# Designing a minibinder against a DUF3806 domain

How does a small protein hold a surface where charged and oily side chains lie side by side? It has to cover the nonpolar patches without stranding a charge away from water or pressing like charges together. That is the problem posed by this target, a DUF3806 domain-containing protein from Microbacterium.

Target sequence: MDARREWVWASVSADAPLDRSDNRTALSVIAALVAEVRPDETWKLQSLGIVFGDVLARVTGAEWVQVDDELGSDPALRFGGPDDLAFPMTMISKRMEAGEDVDVLELFRDVATALGEAQAQ

Starting binder, 91 residues: MEREVVELDLDALRALAAASPSPVRPGLVIERARLYREGDRLVVELEVRYRGEPYVIRIGERMPPRARLEALLHSDRLERAAVIAAFEALE

The two are predicted to dock like this:
Amino acid sequence: MDARREWVWASVSADAPLDRSDNRTALSVIAALVAEVRPDETWKLQSLGIVFGDVLARVTGAEWVQVDDELGSDPALRFGGPDDLAFPMTMISKRMEAGEDVDVLELFRDVATALGEAQAQ
Amino acid sequence: MEREVVELDLDALRALAAASPSPVRPGLVIERARLYREGDRLVVELEVRYRGEPYVIRIGERMPPRARLEALLHSDRLERAAVIAAFEALE
């Protein structure tokens, strides 16, 4: 996962210092790169998904875990009990590879709301 | 009563199927993939052609909580499960 984060942050303009921990900055970087990455560049698209997941984790309090099951070995965000798992790595790539336009902020809001509602106590 | 039906991402599902080393891949054409609730089960229904013959494949599992279902729907995990199940049903 670290190599994917490094690629994302290295791929934006170097003219301004960027705060990698700032959620608005991270989502803006993802949105900018979505406009530039080709739909067949799966590794890059999934790297955007990892940084997208980092923002979800900060906003929702979910934590990264590794899931190894019959569907593969994937990083996931656990947002509740052991079965409350989200898989951000492919949320952007799935849509881009299907030829869809991705509104990163809208997608983030939809996912973050769903996870936040499940966490309400 | 009427079922709520969600169309799964057919392009994502076809891409996953094309990448599989399964021996059924050359003969399988996925024409439709739908997700719906049936009682307490979540059902993925695939309309496929295998070597020109039509099949309907239904894969069921226990209905997850809504938030987990929404989290799965945003990723490709349901499409992965559907492809694996389709290949197993036809092997």
């Amino acid at each position: 996962m670290d190599a994917r984060r490094e690629w994302v942050w290295a791929s934006v303009s170097a003219d301004a210092p960027l705060d990698r921990s700032d959620n608005r900055t991270a989502l803006s970087v993802i949105a900018a790169l979505v406009a530039e990455v080709r739909p067949d560049e799966t590794w890059k698209l999934q790297s955007l998904g990892i940084v997208f997941g980092d923002v979800l984790a900060r906003v929702t309090g979910a934590e990264w875990v590794q899931v190894d099951d019959e569907l593969g070995s994937d990083p996931a965000l656990r947002f509740g009990g052991p079965d409350d798992l989200a898989f951000p790595m492919t949320m952007i790539s799935k849509r881009m590879e299907a030829g869809e336009d991705v509104d990163v902020l809208e997608l983030f809001r939809d996912v973050a709301t769903a996870l936040g509602e499940a966490q309400a106590q | 009563m009427e079922r709520e039906v969600v169309e799964l991402d057919l392009d994502a599902l076809r891409a996953l199927a094309a990448a599989s080393p399964s021996p059924v891949r050359p003969g399988l054409v996925i024409e439709r993939a739908r997700l719906y609730r049936e009682g307490d089960r979540l059902v993925v229904e695939l309309e496929v052609r295998y070597r020109g013959e039509p099949y309907v494949i239904r894969i069921g599992e226990r209905m997850p909580p809504r938030a987990r279902l929404e989290a799965l729907l945003h990723s490709d995990r349901l499409e992965r499960a559907a492809v694996i199940a389709a290949f197993e049903a036809l092997e």

Nothing here was measured in an assay: all structures and effects on binding are a model's predictions. Each candidate is made from the running best and compared with it.

## 1. A15R and A71V

Would you expect A15R with A71V to loosen the binder's hold?

Result: No, the predicted hold tightens, and this becomes the running best.

In the binder's first helix, Ala15 had no steady contact, whereas Arg15 forms a salt bridge with target Glu97. In the second helix, Ala71 touched target Ala86, and the larger Val71 also reaches Phe79, Ala114 and Leu115. Pairing charges and filling a nonpolar hollow could both help.

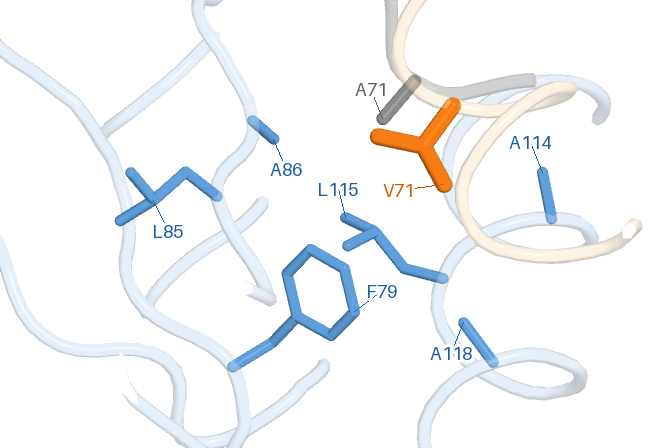
A71V near target Phe79, Ala86, Ala114 and Leu115, with the old side chain gray, the new one orange and target residues blue. Only one of the repeated predictions is pictured each time, with dashes for its possible hydrogen bonds; the text counts only contacts that most of the models share.

## 2. R15E and D76H

Would R15E with D76H make the binder better?

Result: Probably not; it looks far worse.

No reliable pose emerges. Glu15 would put an acid where arginine paired with target Glu97, and His76 replaces an aspartate in the third helix that hydrogen-bonds to target Thr90. Either change could be responsible.

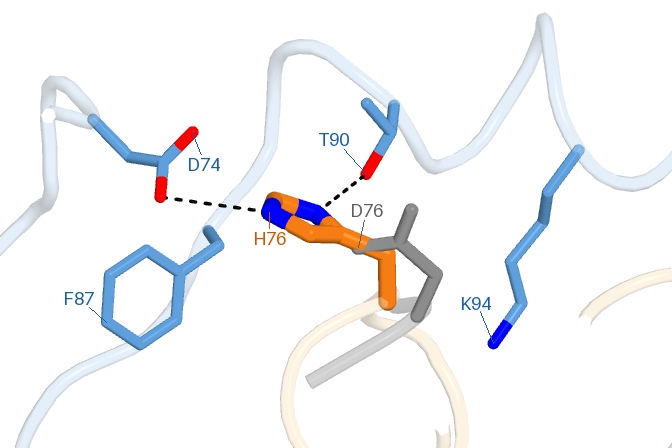
D76H beside target Asp74, Phe87, Thr90 and Lys94.

## 3. A12L and E79I

Would A12L with E79I tighten or loosen the grip?

Result: Loosen it greatly, the model predicts.

Binder Ala12 only grazed target Lys94, while Glu79, in the third helix, formed a salt bridge with it. The candidate cannot be placed with confidence, perhaps because neither leucine nor isoleucine can balance that positive charge.

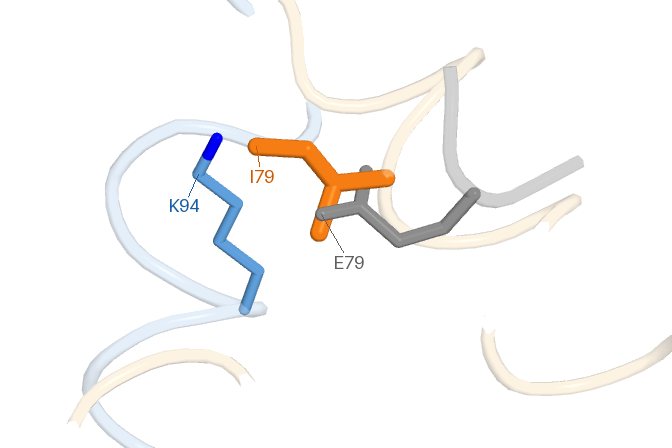
E79I beside target Lys94.

## 4. L73F and R77K

Does L73F with R77K compromise recognition of the target?

Result: Yes, predicted recognition suffers badly, leaving the pose uncertain.

Binder Leu73 hydrogen-bonded to target Lys94 through its backbone. Arg77, in the third helix, paired with target Asp69 and Asp74 while lying against Leu71 and Phe87. Lysine keeps the charge but lacks arginine's flat, forked tip, which may matter, as may the bulk of Phe73.

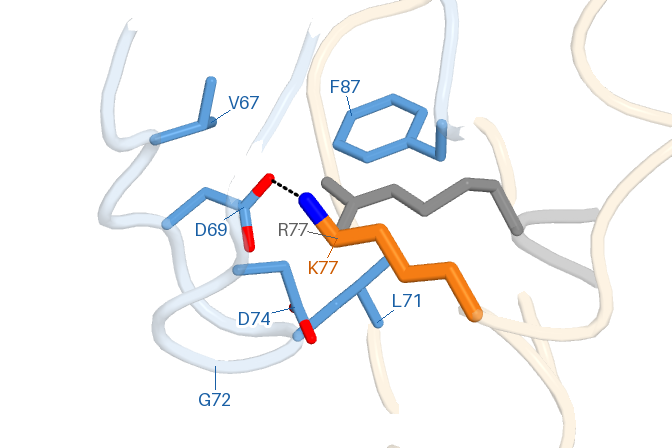
R77K among target Asp69, Leu71, Asp74 and Phe87.

## 5. H74M and I84A

How would you characterise the impact of H74M with I84A on the bound state?

Result: The modelled bound state is stabilised, giving a new running best.

At the end of the binder's second helix, Met74 gives up histidine's side-chain hydrogen bond to target Arg95 but keeps the backbone one. It still touches target Met91 and Val111 and adds Ala114, so a flexible nonpolar chain plausibly suits this spot. Ala84 loses isoleucine's contact with target Leu71, which binder Glu61 now touches.

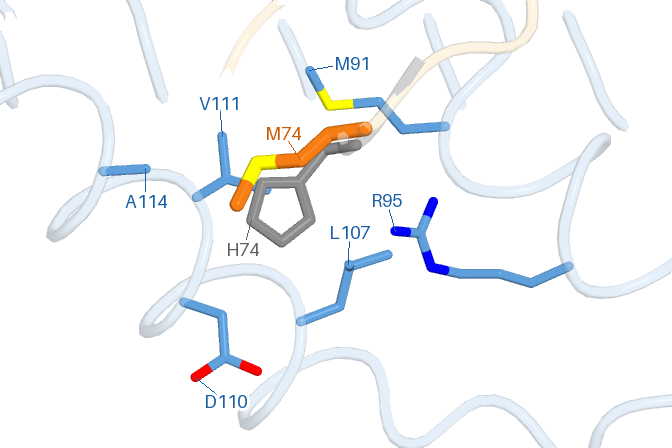
H74M among target Met91, Arg95, Val111 and Ala114.

## 6. R15V and M74D

Would you expect R15V with M74D to loosen the hold?

Result: Yes, the predicted hold loosens sharply.

The model finds no convincing arrangement. Asp74 in the binder would bring a charge to where methionine lay against target Met91, Val111 and Ala114, probably at a high cost in lost hydration. Val15 also lacks the reach with which arginine met target Glu97.

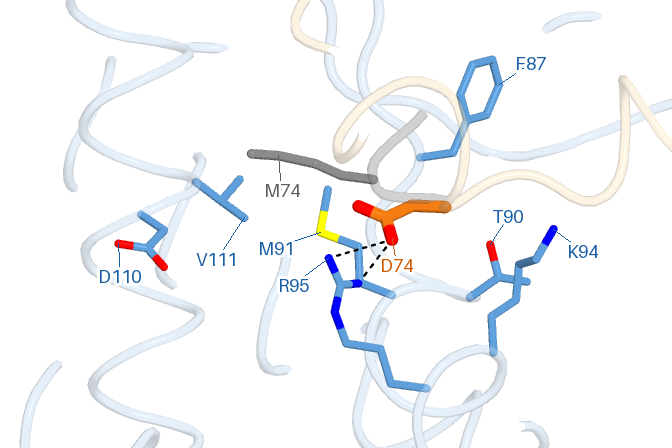
M74D near target Met91, Arg95, Asp110 and Val111.

## 7. R77S and R80Y

Would R77S with R80Y make the binder better?

Result: Probably not; it looks much worse, with no dependable pose.

Both arginines project from the binder's third helix to pair with target Asp74, and Arg77 also pairs with Asp69. Serine and tyrosine can form hydrogen bonds but are uncharged, so this acidic patch presumably loses its partners.

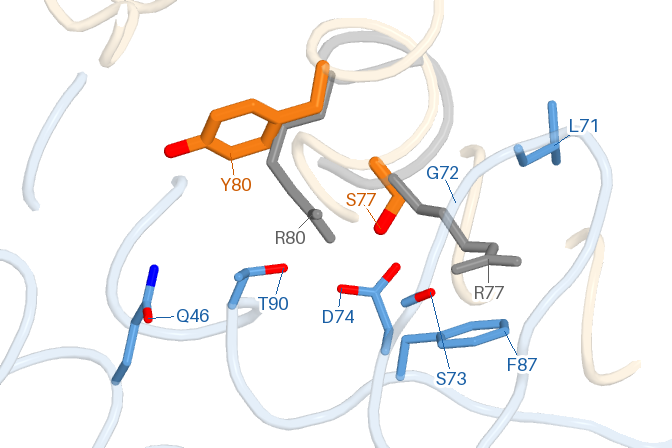
R77S and R80Y laid onto the earlier design's pose, near target Leu71, Asp74 and Phe87.

## 8. R15W and A81I

Would R15W with A81I tighten or loosen the grip?

Result: Loosen it, according to the prediction.

Binder Trp15 keeps arginine's contact with target Glu97 and adds Thr42, but brings no positive charge. In the third helix, Ile81 touches target Leu71 just as alanine did. Meanwhile binder Glu61 and Leu78 lose Leu71, and Met74 loses target Ala114, suggesting that the added bulk disturbs the fit elsewhere.

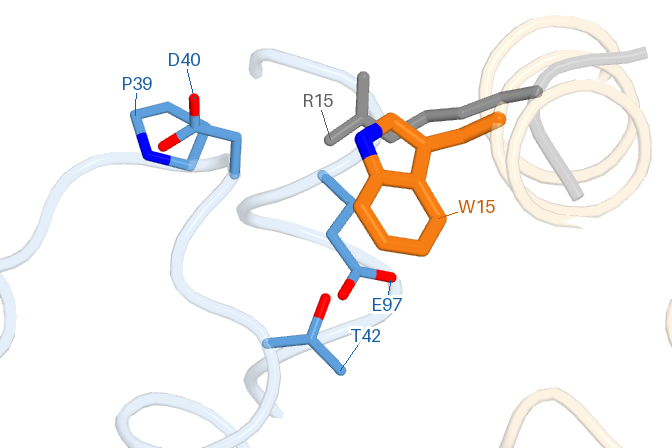
R15W beside target Pro39, Asp40, Thr42 and Glu97.

## 9. I59F and L72I

Does I59F with L72I compromise recognition?

Result: Yes, recognition is predicted to weaken.

On the binder's third strand, Phe59 rests against target Leu71, which isoleucine only brushed. In the second helix, however, Ile72 scarcely reaches target Phe87, where leucine sat snugly. Branching closer to the backbone may be the wrong shape here. Binder Glu61 also ends up near target Glu70, a like charge.

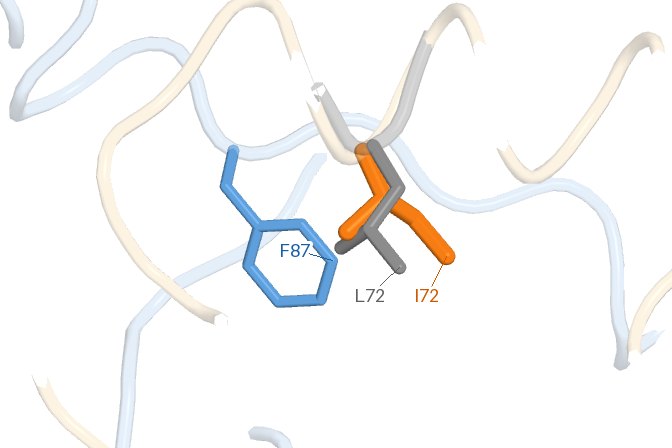
L72I beside target Phe87.

## 10. R15M and R68W

How would you characterise the impact of R15M with R68W on the bound state?

Result: It is strongly destabilised in the model, and no clear pose remains.

Binder Arg15 touched target Glu97, while Arg68, in the second helix, lay against target Asp83 and formed a salt bridge with Asp84. Removing positive charge from both acidic neighbourhoods is a plausible cause.

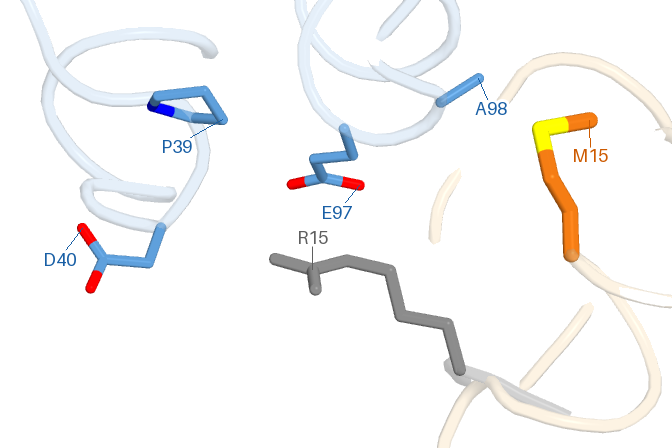
R15M laid onto the earlier design's pose, near target Asp40, Glu97 and Ala98.

## 11. I59V and E61M

Would you expect I59V with E61M to loosen the hold?

Result: No, the computed hold is tighter, and this takes over as the running best.

Both substitutions lie on the binder's third strand. Glu61 touched target Leu71 but sat close to the similarly charged Asp69. Met61 keeps the contact without the repulsion, a likely benefit. Val59, like isoleucine, only skims the target, and its share of the gain is unknown.

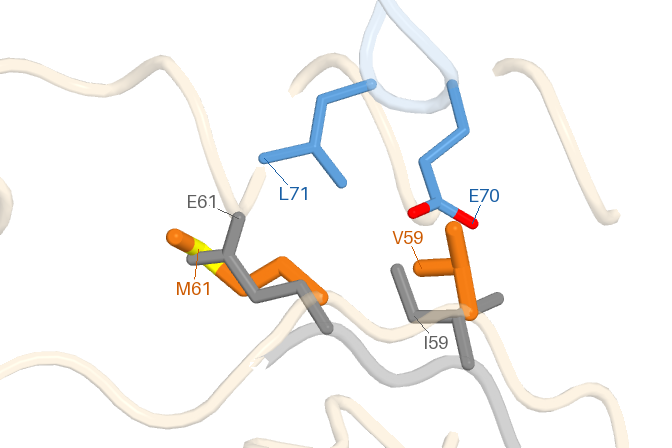
E61M and I59V beside target Glu70 and Leu71.

## 12. L72F and R77S

Would L72F with R77S make the binder better?

Result: Probably not; it looks worse.

The binder shifts on the target. Phe72 meets target Phe79, whereas leucine met Phe87. Ser77 still touches Phe87 and hydrogen-bonds to the backbone of target Leu85, but arginine's salt bridges to Asp69 and Asp74 are gone. The new contacts apparently do not repay the losses.

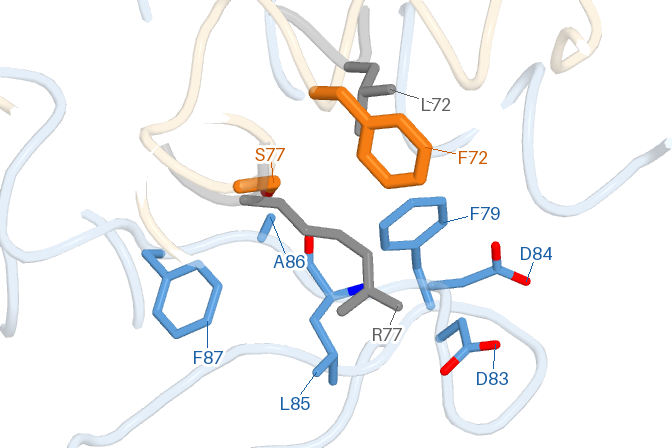
R77S and L72F near target Phe79, Leu85 and Phe87, with the old binder laid onto the new pose.

## 13. A67I and R77M

Would A67I with R77M tighten or loosen the grip?

Result: A much looser grip is predicted, with no trustworthy pose.

Methionine could mimic the oily stem of binder Arg77, but not its salt bridges or its hydrogen bond to the backbone of target Gly72. In the second helix, Ala67 sat against target Ala118 and Gln121, where isoleucine may be too large.

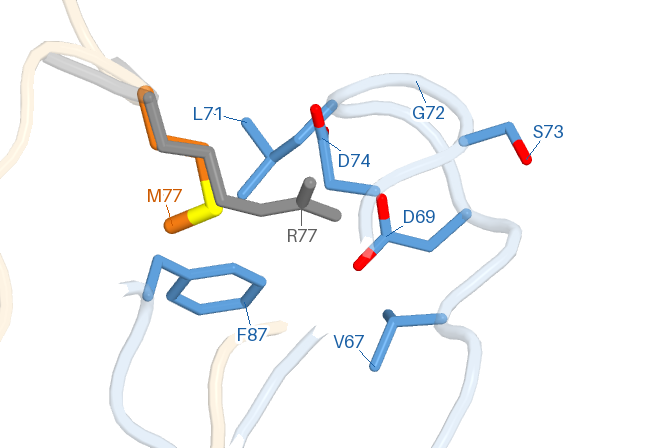
R77M among target Asp69, Leu71, Gly72, Asp74 and Phe87.

## 14. P65S and L78R

Does P65S with L78R compromise recognition?

Result: Yes, severely; the model cannot settle on a pose.

Binder Pro65, in a loop, and Leu78, in the third helix, made only glancing contact with target Gln121 and Leu71, respectively. Those contacts do not explain the loss, though the substitutions might disturb the binder's own shape.

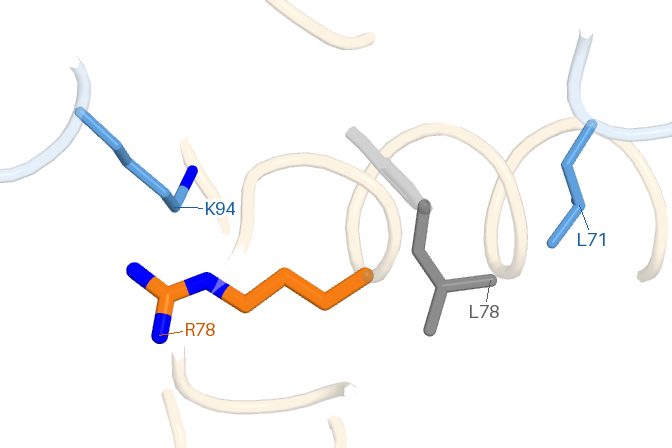
L78R near target Leu71 and Lys94.

## 15. R15Q and L72A

How would you characterise the impact of R15Q with L72A on the bound state?

Result: The predicted bound state is greatly destabilised.

Binder Gln15 touches target Glu97 but loses arginine's hydrogen bond to its backbone. Ala72 no longer reaches target Phe87, and binder Arg68 loses its packing against target Asp83. The uncovered phenylalanine is a reasonable suspect, although the two substitutions cannot be separated.

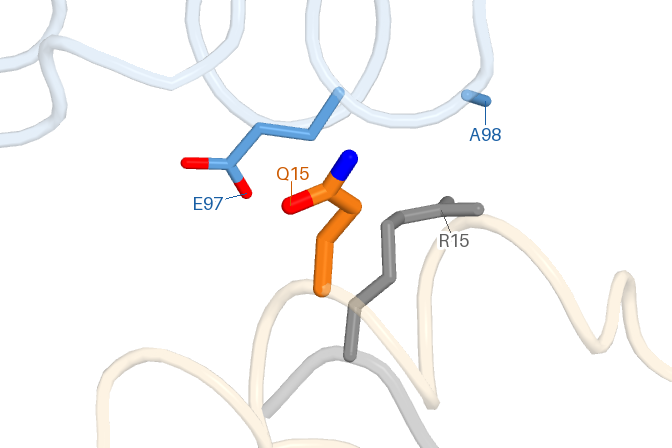
R15Q beside target Glu97 and Ala98.

## 16. G60D and R68F

Would you expect G60D with R68F to loosen the hold?

Result: Yes, the expected hold is far weaker, and the pose is unresolved.

Gly60, on the binder's third strand, lay just within reach of target Glu70 and Leu71, so aspartate could bring crowding and repulsion. Phe68 can reproduce neither arginine's salt bridge to target Asp84 nor its hydrogen bond to the backbone of Asp83.

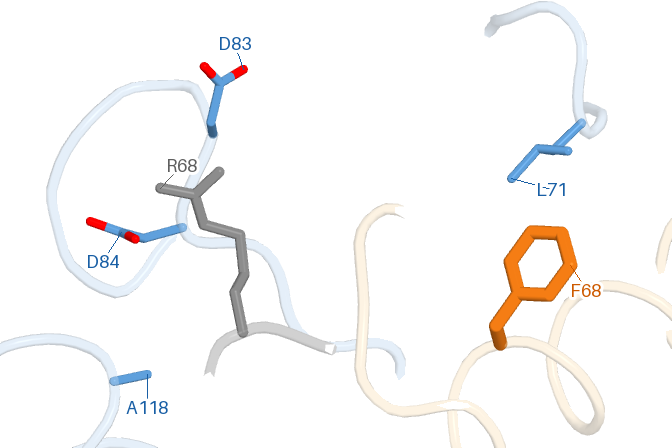
R68F laid onto the earlier design's pose, near target Asp83, Asp84 and Ala118.

## What this target wants from a binder

The best design overall is candidate 11, carrying A15R, I59V, E61M, A71V, H74M and I84A. It is predicted to bind far better than the start, with a confidently modelled interface.

Final sequence: MEREVVELDLDALRRLAAASPSPVRPGLVIERARLYREGDRLVVELEVRYRGEPYVIRVGMRMPPRARLEVLLMSDRLERAAVAAAFEALE

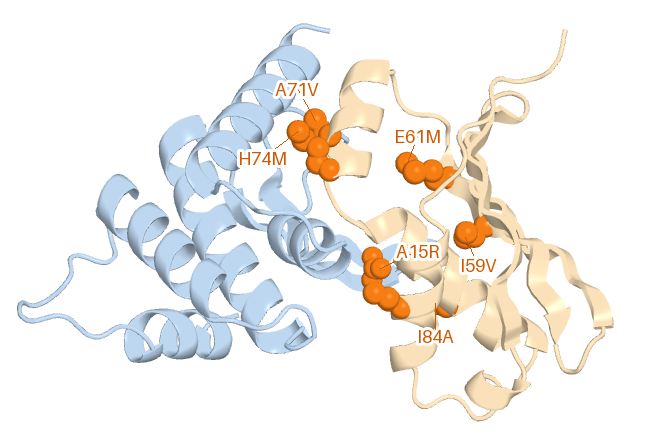
The final complex, with the target pale blue, the binder pale orange and side chains that differ from the start as orange spheres.

Because substitutions came in pairs, each preference is an inference. The binder's second and third helices carry most of the interface, and there the predictions favor well-fitted nonpolar side chains: Val71 against target Ala86, Ala114 and Leu115, Leu72 against Phe87, and Met74 against Val111 and Ala114. From the neighbouring strand, uncharged Met61 covers target Leu71.

They also favor complementary polar groups. Binder Arg77 pairs with target Asp69 and Asp74, Arg80 with Asp74, and Arg68 with Asp84, while Arg15 reaches Glu97. Binder Glu79 balances target Lys94, and Asp76 hydrogen-bonds to Thr90.

The predictions argue against replacing those arginines, even with lysine at 77, and against acids at binder positions 15, 60, 61 or 74. They likewise disfavor reshaping Leu72 or adding bulk at Ala67 and Ala81, where alanine already reaches the target.